Side-chain changes in a nanobody against an Amycolatopsis carrier domain

The site on this carrier domain-containing protein from Amycolatopsis posed a problem of mixed chemistry. Its helices presented leucines and a phenylalanine, greasy groups that are usually best covered by other nonpolar groups. Among and around them lay serines, acidic and basic side chains, and exposed backbone. A binder had to bury the greasy surface without cutting these polar groups off from water and leaving them unpaired.

Target sequence: MSIDEFLEIVARECGLYLTQDDLRTDFDQLPRWDSFHLLKLLSAFEAATGRPLSATRFLESRSLADLHAQVGTTE

Starting nanobody: QVQLQESGGGLVQTGGSLRLSCKASGRTSSIETVAWSRQAPGKQREFVASISWSNGDTYYSGSVKGRFTVSRDNAKETVYLQMNDLKPEDSAVYYCAALRRDPYGSRGRFDLYWGRGTQVTVSS

Backbone model:
Amino acid sequence: MSIDEFLEIVARECGLYLTQDDLRTDFDQLPRWDSFHLLKLLSAFEAATGRPLSATRFLESRSLADLHAQVGTTE
Amino acid sequence: QVQLQESGGGLVQTGGSLRLSCKASGRTSSIETVAWSRQAPGKQREFVASISWSNGDTYYSGSVKGRFTVSRDNAKETVYLQMNDLKPEDSAVYYCAALRRDPYGSRGRFDLYWGRGTQVTVSS
């Protein structure tokens, strides 16, 4: 999944219009980011990739880059 | 710390219903989200449903949408999962999880607390 497609899904699901520079920002430094966003994205990325994702790995992520790595890897 | 206790699991026939409960105790004031996940033998733990602690918004995985309903009781600090039209593929250990922001925890992630799980078995 491309970074642009990833960020489009984030914007659609969370209403957050972020840039590539924001990918490495820790979640606790992103103003308006909350844990409900993680659950919405988990479901949206499962739909976009057509495969289940590990809820444990997803919920333990520290940044958007960690999430992108999980959805960008084909198993 | 936050402690989570699930209850309400059991054996049910296909097409049946169960209601799971997840009671939160301890330092619950900063909980942002409670989520239900499940894990079948040999599979990874997958998301089921979630509810926002502050405003009550809900979100469901595609596999359960329309059949499961998550709700909360603020007075009892309890989240429920109503499971209707159960199928054998819904058989799993169901876990609740609480996510809260902890200023003293690891930077960059929410504090994540899991319950011990409750077994749901759906017979054909």

All structures and all gains or losses in binding described here were computed, and none was measured. Residues are numbered sequentially along each chain, not by an antibody scheme. Each candidate carried one change and was compared with the template, meaning the best design up to that point.

In the starting model, the nanobody's CDR1 hydrogen-bonded to target S35 and the backbone of F36, while CDR2 lay against F36, L39, K40 and S43. CDR3 reached target residues from W33 to L38, along with L59 and R62. The framework also took part, through the binder's Q44, R45, F47 and W114.

1. Y59K, in CDR2, was predicted to be deleterious. The tyrosine had rested against target F36, K40 and S43, and with lysine there the complex could not be placed reliably, so no new contacts could be read. A plausible cause was that the change brought a positive charge close to the target's own K40 while also removing a broad ring from F36. The starting design remained the template.

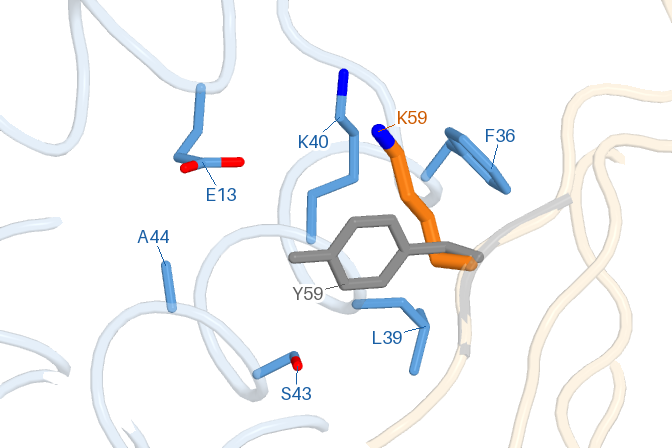
Y59K laid onto the earlier design's pose near target F36, L39, K40 and S43, with the old side chain in gray, the new one in orange and target residues in blue. The close-ups each come from a single predicted structure, whose polar contacts are dashed; the text follows the consensus of the predictions, so the two can differ.

2. With L99F, in CDR3, the candidate scored above the template. Leucine had reached only target S35, whereas phenylalanine kept that contact and extended to L38, L39 and L59. Elsewhere, the binder's R109 came to lie against target D28. The larger ring probably filled space over the cluster of leucines, burying nonpolar surface that the shorter side chain had missed. F99 was carried forward.

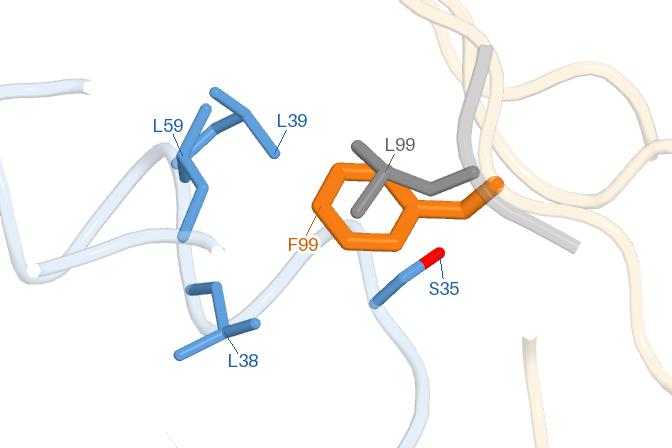
L99F among target S35, L38, L39 and L59.

3. A35E, in CDR1, was predicted to be severely harmful. The small alanine had sat against target L39, and the glutamate variant yielded no trustworthy model of the complex. Burying a carboxylate against a leucine is costly, because the charge loses its water and gains no partner. That penalty, perhaps with crowding from the longer side chain, was the likely explanation, and A35 stayed.

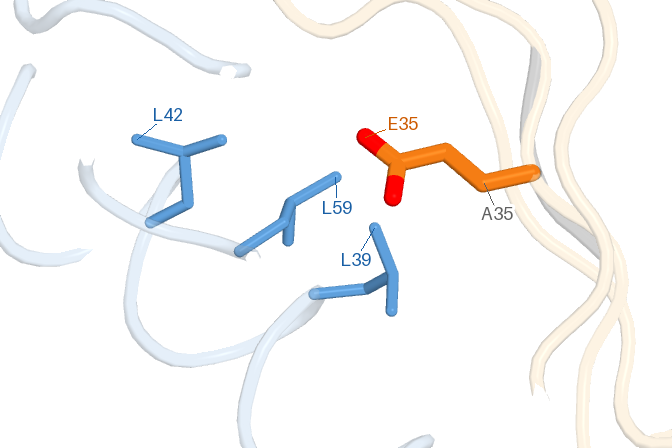
A35E laid onto the earlier design's pose, with target L39, L42 and L59.

4. The CDR2 change S52R was predicted to be beneficial. Serine had touched only target F36. Arginine preserved that contact and also formed a salt bridge with target D34. Its construction seemed well suited to this spot, since the hydrocarbon stem could lie along an aromatic ring while the charged tip reached a neighboring acid. R52 joined F99 in the template.

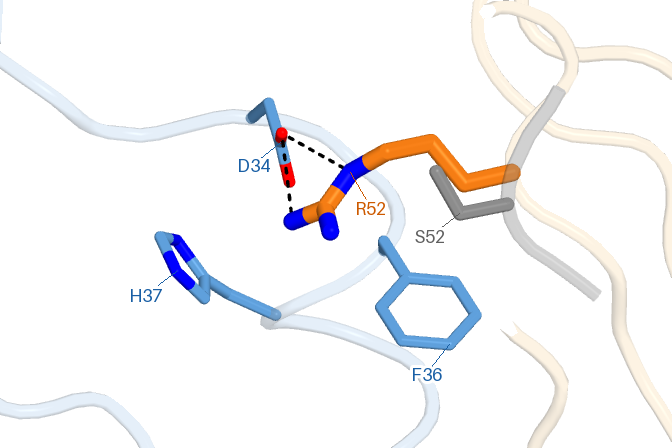
S52R beside target D34, F36 and H37.

5. T33F, in CDR1, scored far below the template. Threonine had fitted against target S35 and F36, hydrogen-bonding to S35 and to the backbone of F36. With phenylalanine, no dependable binding arrangement emerged. The ring had no hydroxyl to offer those polar groups and was probably too large for a position so close to the target's main chain. The change was discarded.

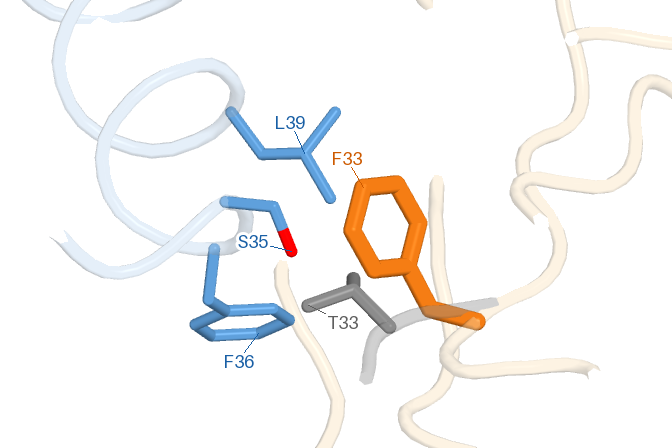
T33F with target S35, F36 and L39.

6. G108Y, in CDR3, was predicted to be neutral. Glycine had only grazed target D28, and the much larger tyrosine did no more. The binder's F110 picked up a backbone hydrogen bond to D28, but with no evident benefit. Position 108 appeared to lie at the rim of the interface, where a ring could be accommodated without covering useful surface. The template kept its glycine.

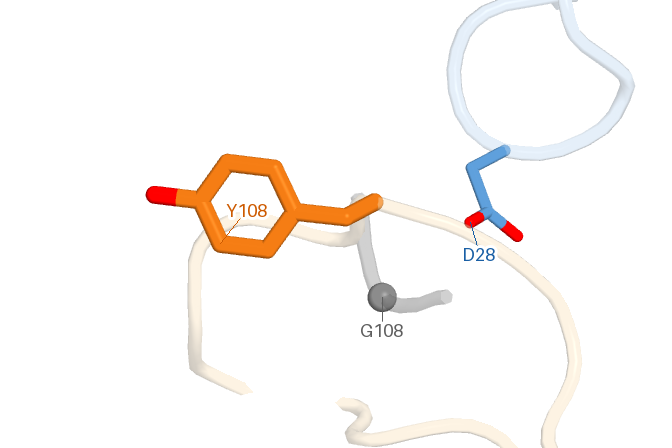
G108Y near target D28, with the old binder laid onto the new pose.

7. Reversing a charge in CDR1 with E32K was predicted to be harmful. The glutamate had lain against target D34, an apparently unfavorable meeting of two acids, but it had also hydrogen-bonded to both the side chain and the backbone of S35. Lysine merely brushed S35 and made no salt bridge with D34. The binder also lost the contact of T33 with target S35, the hydrogen bond from R101 to the backbone of target W33, and the contact of F110 with target F27. The glutamate's hydrogen bonds seemed to be worth more than relief from the repulsion, so E32 was retained.

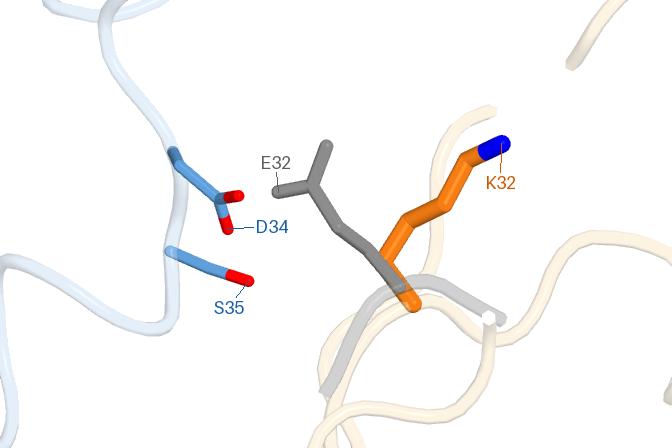
E32K next to target D34 and S35.

8. The candidate with G108R scored about level with the template. An arginine near target D28 might have formed a salt bridge, but it remained at the very edge of contact, as glycine had. Together with the tyrosine result, this suggested that the side chain at this CDR3 position had little to engage. It was not adopted.

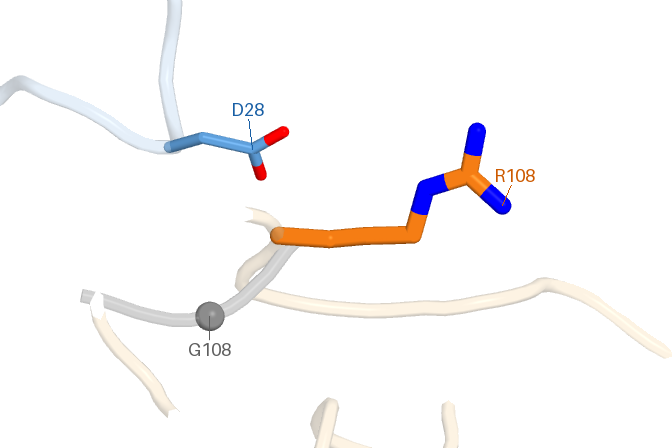
G108R near target D28.

9. S50G, in CDR2, was predicted to be helpful. Serine had pressed against target L39, while glycine had only glancing contact with F36 and L39. Farther away, the framework residue Q44 regained a hydrogen bond to the backbone of target P52 that had been present at the start, and the binder's F110 made a backbone hydrogen bond to D28. The local contacts alone did not explain the gain. Removing a hydroxyl from beside a leucine may have avoided a burial penalty, or the extra room may have let the two surfaces settle together. G50 entered the template.

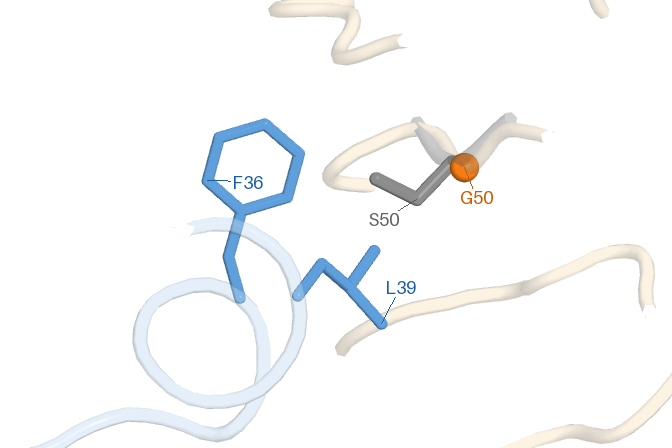
S50G facing target F36 and L39.

10. T33Y was predicted to be strongly deleterious. Tyrosine still touched target S35, F36 and L39, as threonine had in this template, but the hydrogen bonds to S35 and the F36 backbone were gone. The disturbance spread along CDR1: E32 lost its contact with target D34 and its bond to the S35 backbone, and the binder's A35 parted from L39. A hydroxyl at the far end of a ring evidently could not stand in for one close to the main chain. Both aromatic replacements thus pointed to a need for a small polar residue, and T33 stayed.

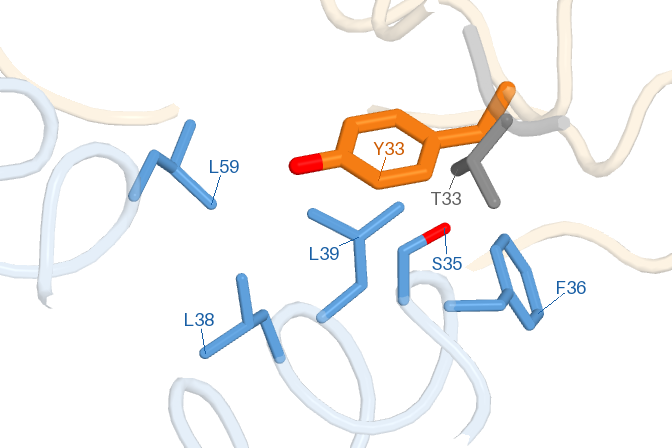
T33Y with target S35, F36, L38, L39 and L59.

11. For L112W, in CDR3, the predicted effect was neutral. Tryptophan kept the leucine's contacts with target L59 and E60 and added a hydrogen bond to the L59 backbone. However, the binder's F99 lost touch with target L38 and L59, and F110 lost its backbone hydrogen bond to D28. The bulky indole seemed to gain its new bond at the expense of its neighbors, leaving no net advantage. The template was unchanged.

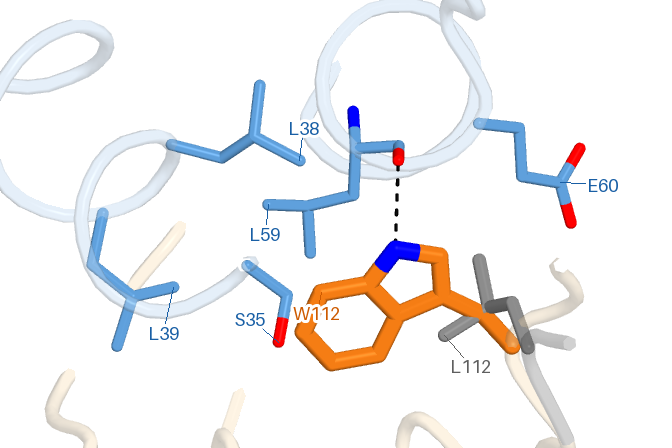
L112W with target S35, L38, L39, L59 and E60.

12. R107Q, also in CDR3, was predicted to be harmless but no help. Arginine had only skimmed target Q29, and glutamine was similarly remote from D28 and Q29. Because removing the positive charge made no clear difference, the arginine probably contributed little to the interface. The change was not carried forward.

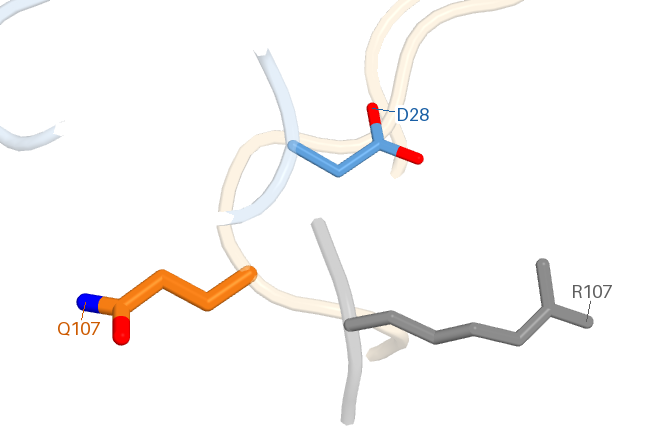
R107Q near target D28, with the old binder laid onto the new pose.

13. R52Y scored below the template. Tyrosine lay against target D34 and F36 and hydrogen-bonded to D34, so it engaged the same partners as arginine, but the salt bridge was lost. Serine, arginine and tyrosine had all touched F36 from this CDR2 position, which suggested that charge pairing with D34 was what set arginine apart. R52 was kept.

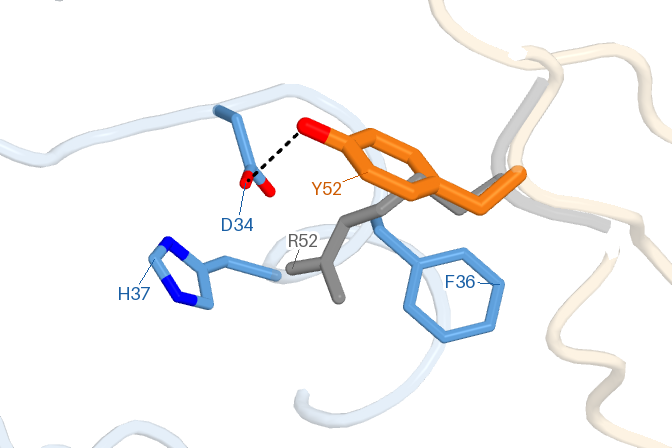
R52Y beside target D34, F36 and H37.

14. The conservative change R107K was predicted to be neutral. The arginine's faint contact with target Q29 gave way to an equally faint one between lysine and D28, without a salt bridge. As with glutamine, the side chain probably remained mostly in solvent, where its identity mattered little. The template retained R107.

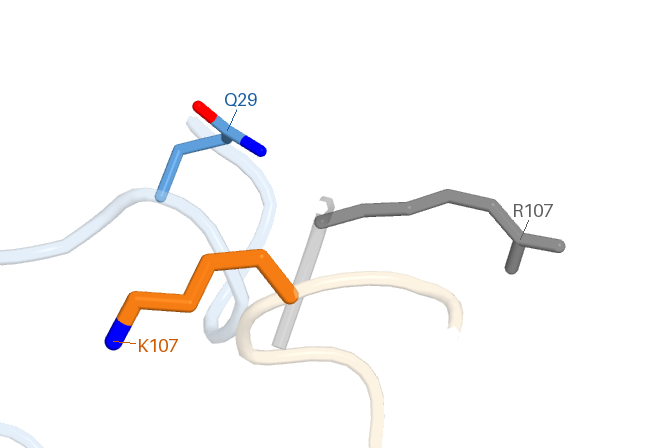
R107K near target Q29.

15. I51L, in CDR2, scored much the same as the template. Isoleucine and leucine both lay at the margin of contact with target F36 and L39. Moving the branch point of a side chain so little involved with the target presumably left the interface as it was, and I51 stayed.

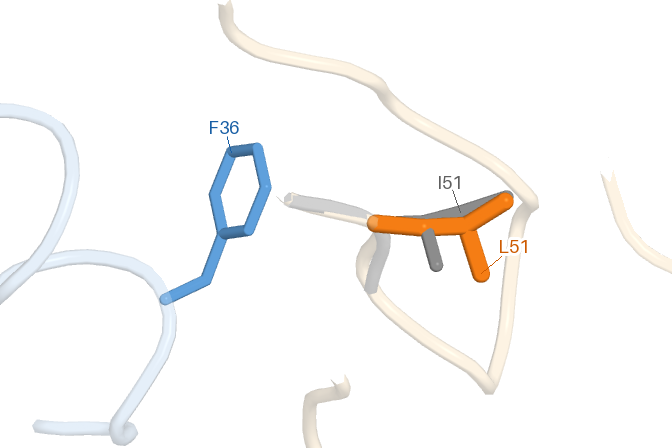
I51L near target F36.

16. D57M, in CDR2, was predicted to be harmless, though it brought no gain. Methionine rested against target F36 just as aspartate had, and the binder's F110 lost its backbone hydrogen bond to D28. A nonpolar side chain might have seemed the better partner for a phenyl ring, but this position may have been exposed enough for the aspartate to stay hydrated. The change was set aside.

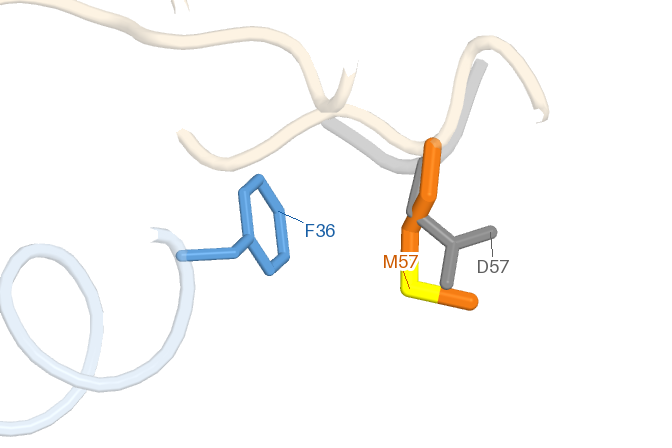
D57M against target F36.

17. Y59Q was predicted to be beneficial. Glutamine maintained the tyrosine's contacts with target F36, L39, K40 and S43, and added a hydrogen bond to S43. The ring was therefore dispensable in this template, and the earlier lysine result was more plausibly a matter of charge near target K40, although that candidate had been built on a different template. A neutral amide could apparently cover the same surface and pair with the serine without repulsion. Q59 was carried forward.

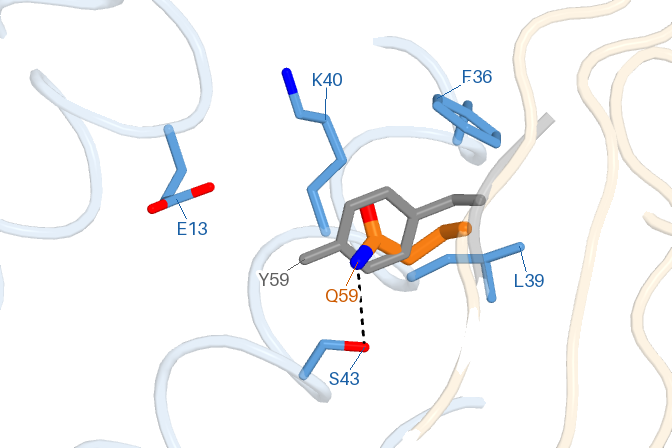
Y59Q with target F36, L39, K40 and S43.

This last candidate was the best design overall. It combined S50G, S52R, Y59Q and L99F, scored far above the starting nanobody, and had a confidently predicted interface.

Final nanobody: QVQLQESGGGLVQTGGSLRLSCKASGRTSSIETVAWSRQAPGKQREFVAGIRWSNGDTQYSGSVKGRFTVSRDNAKETVYLQMNDLKPEDSAVYYCAAFRRDPYGSRGRFDLYWGRGTQVTVSS

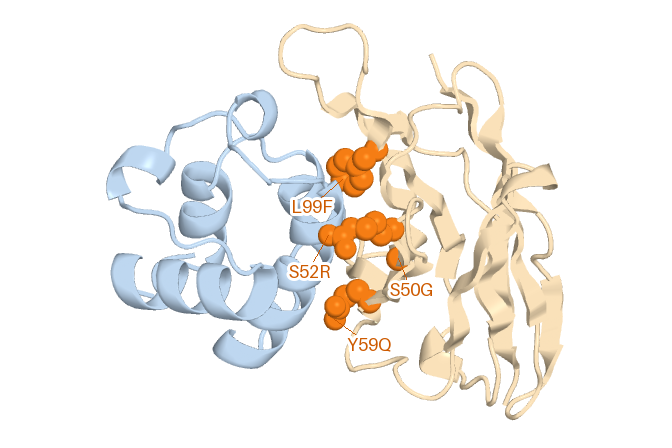
The final complex, with the target in pale blue, the binder in pale orange and the side chains that differ from the start as orange spheres.

For this target, the predictions favored an interface centered on its stretch from D34 to S43 and the nearby L59. The binder's E32 and T33 supplied closely placed hydrogen bonds around target S35. Phenylalanine at binder position 99 covered target L38 and L59, while alanine at 35 and glycine at 50 left room for target L39. Arginine at 52 paired with target D34, and a neutral amide at 59 bonded to target S43. The binder's Q44, R45, F47, R101 and W114 also made contacts in the final model, but their importance was not tested.

The predictions argued against aromatic bulk at binder position 33, an acid at 35, lysine at 32 or 59, and trading the salt bridge at 52 for a neutral hydrogen bond. The changes tried at 51, 57, 107, 108 and 112 offered no net gain. Overall, the models favored added bulk where it reached uncovered leucines, positive charge where it actually met an acid, and small side chains where the two proteins already lay close together.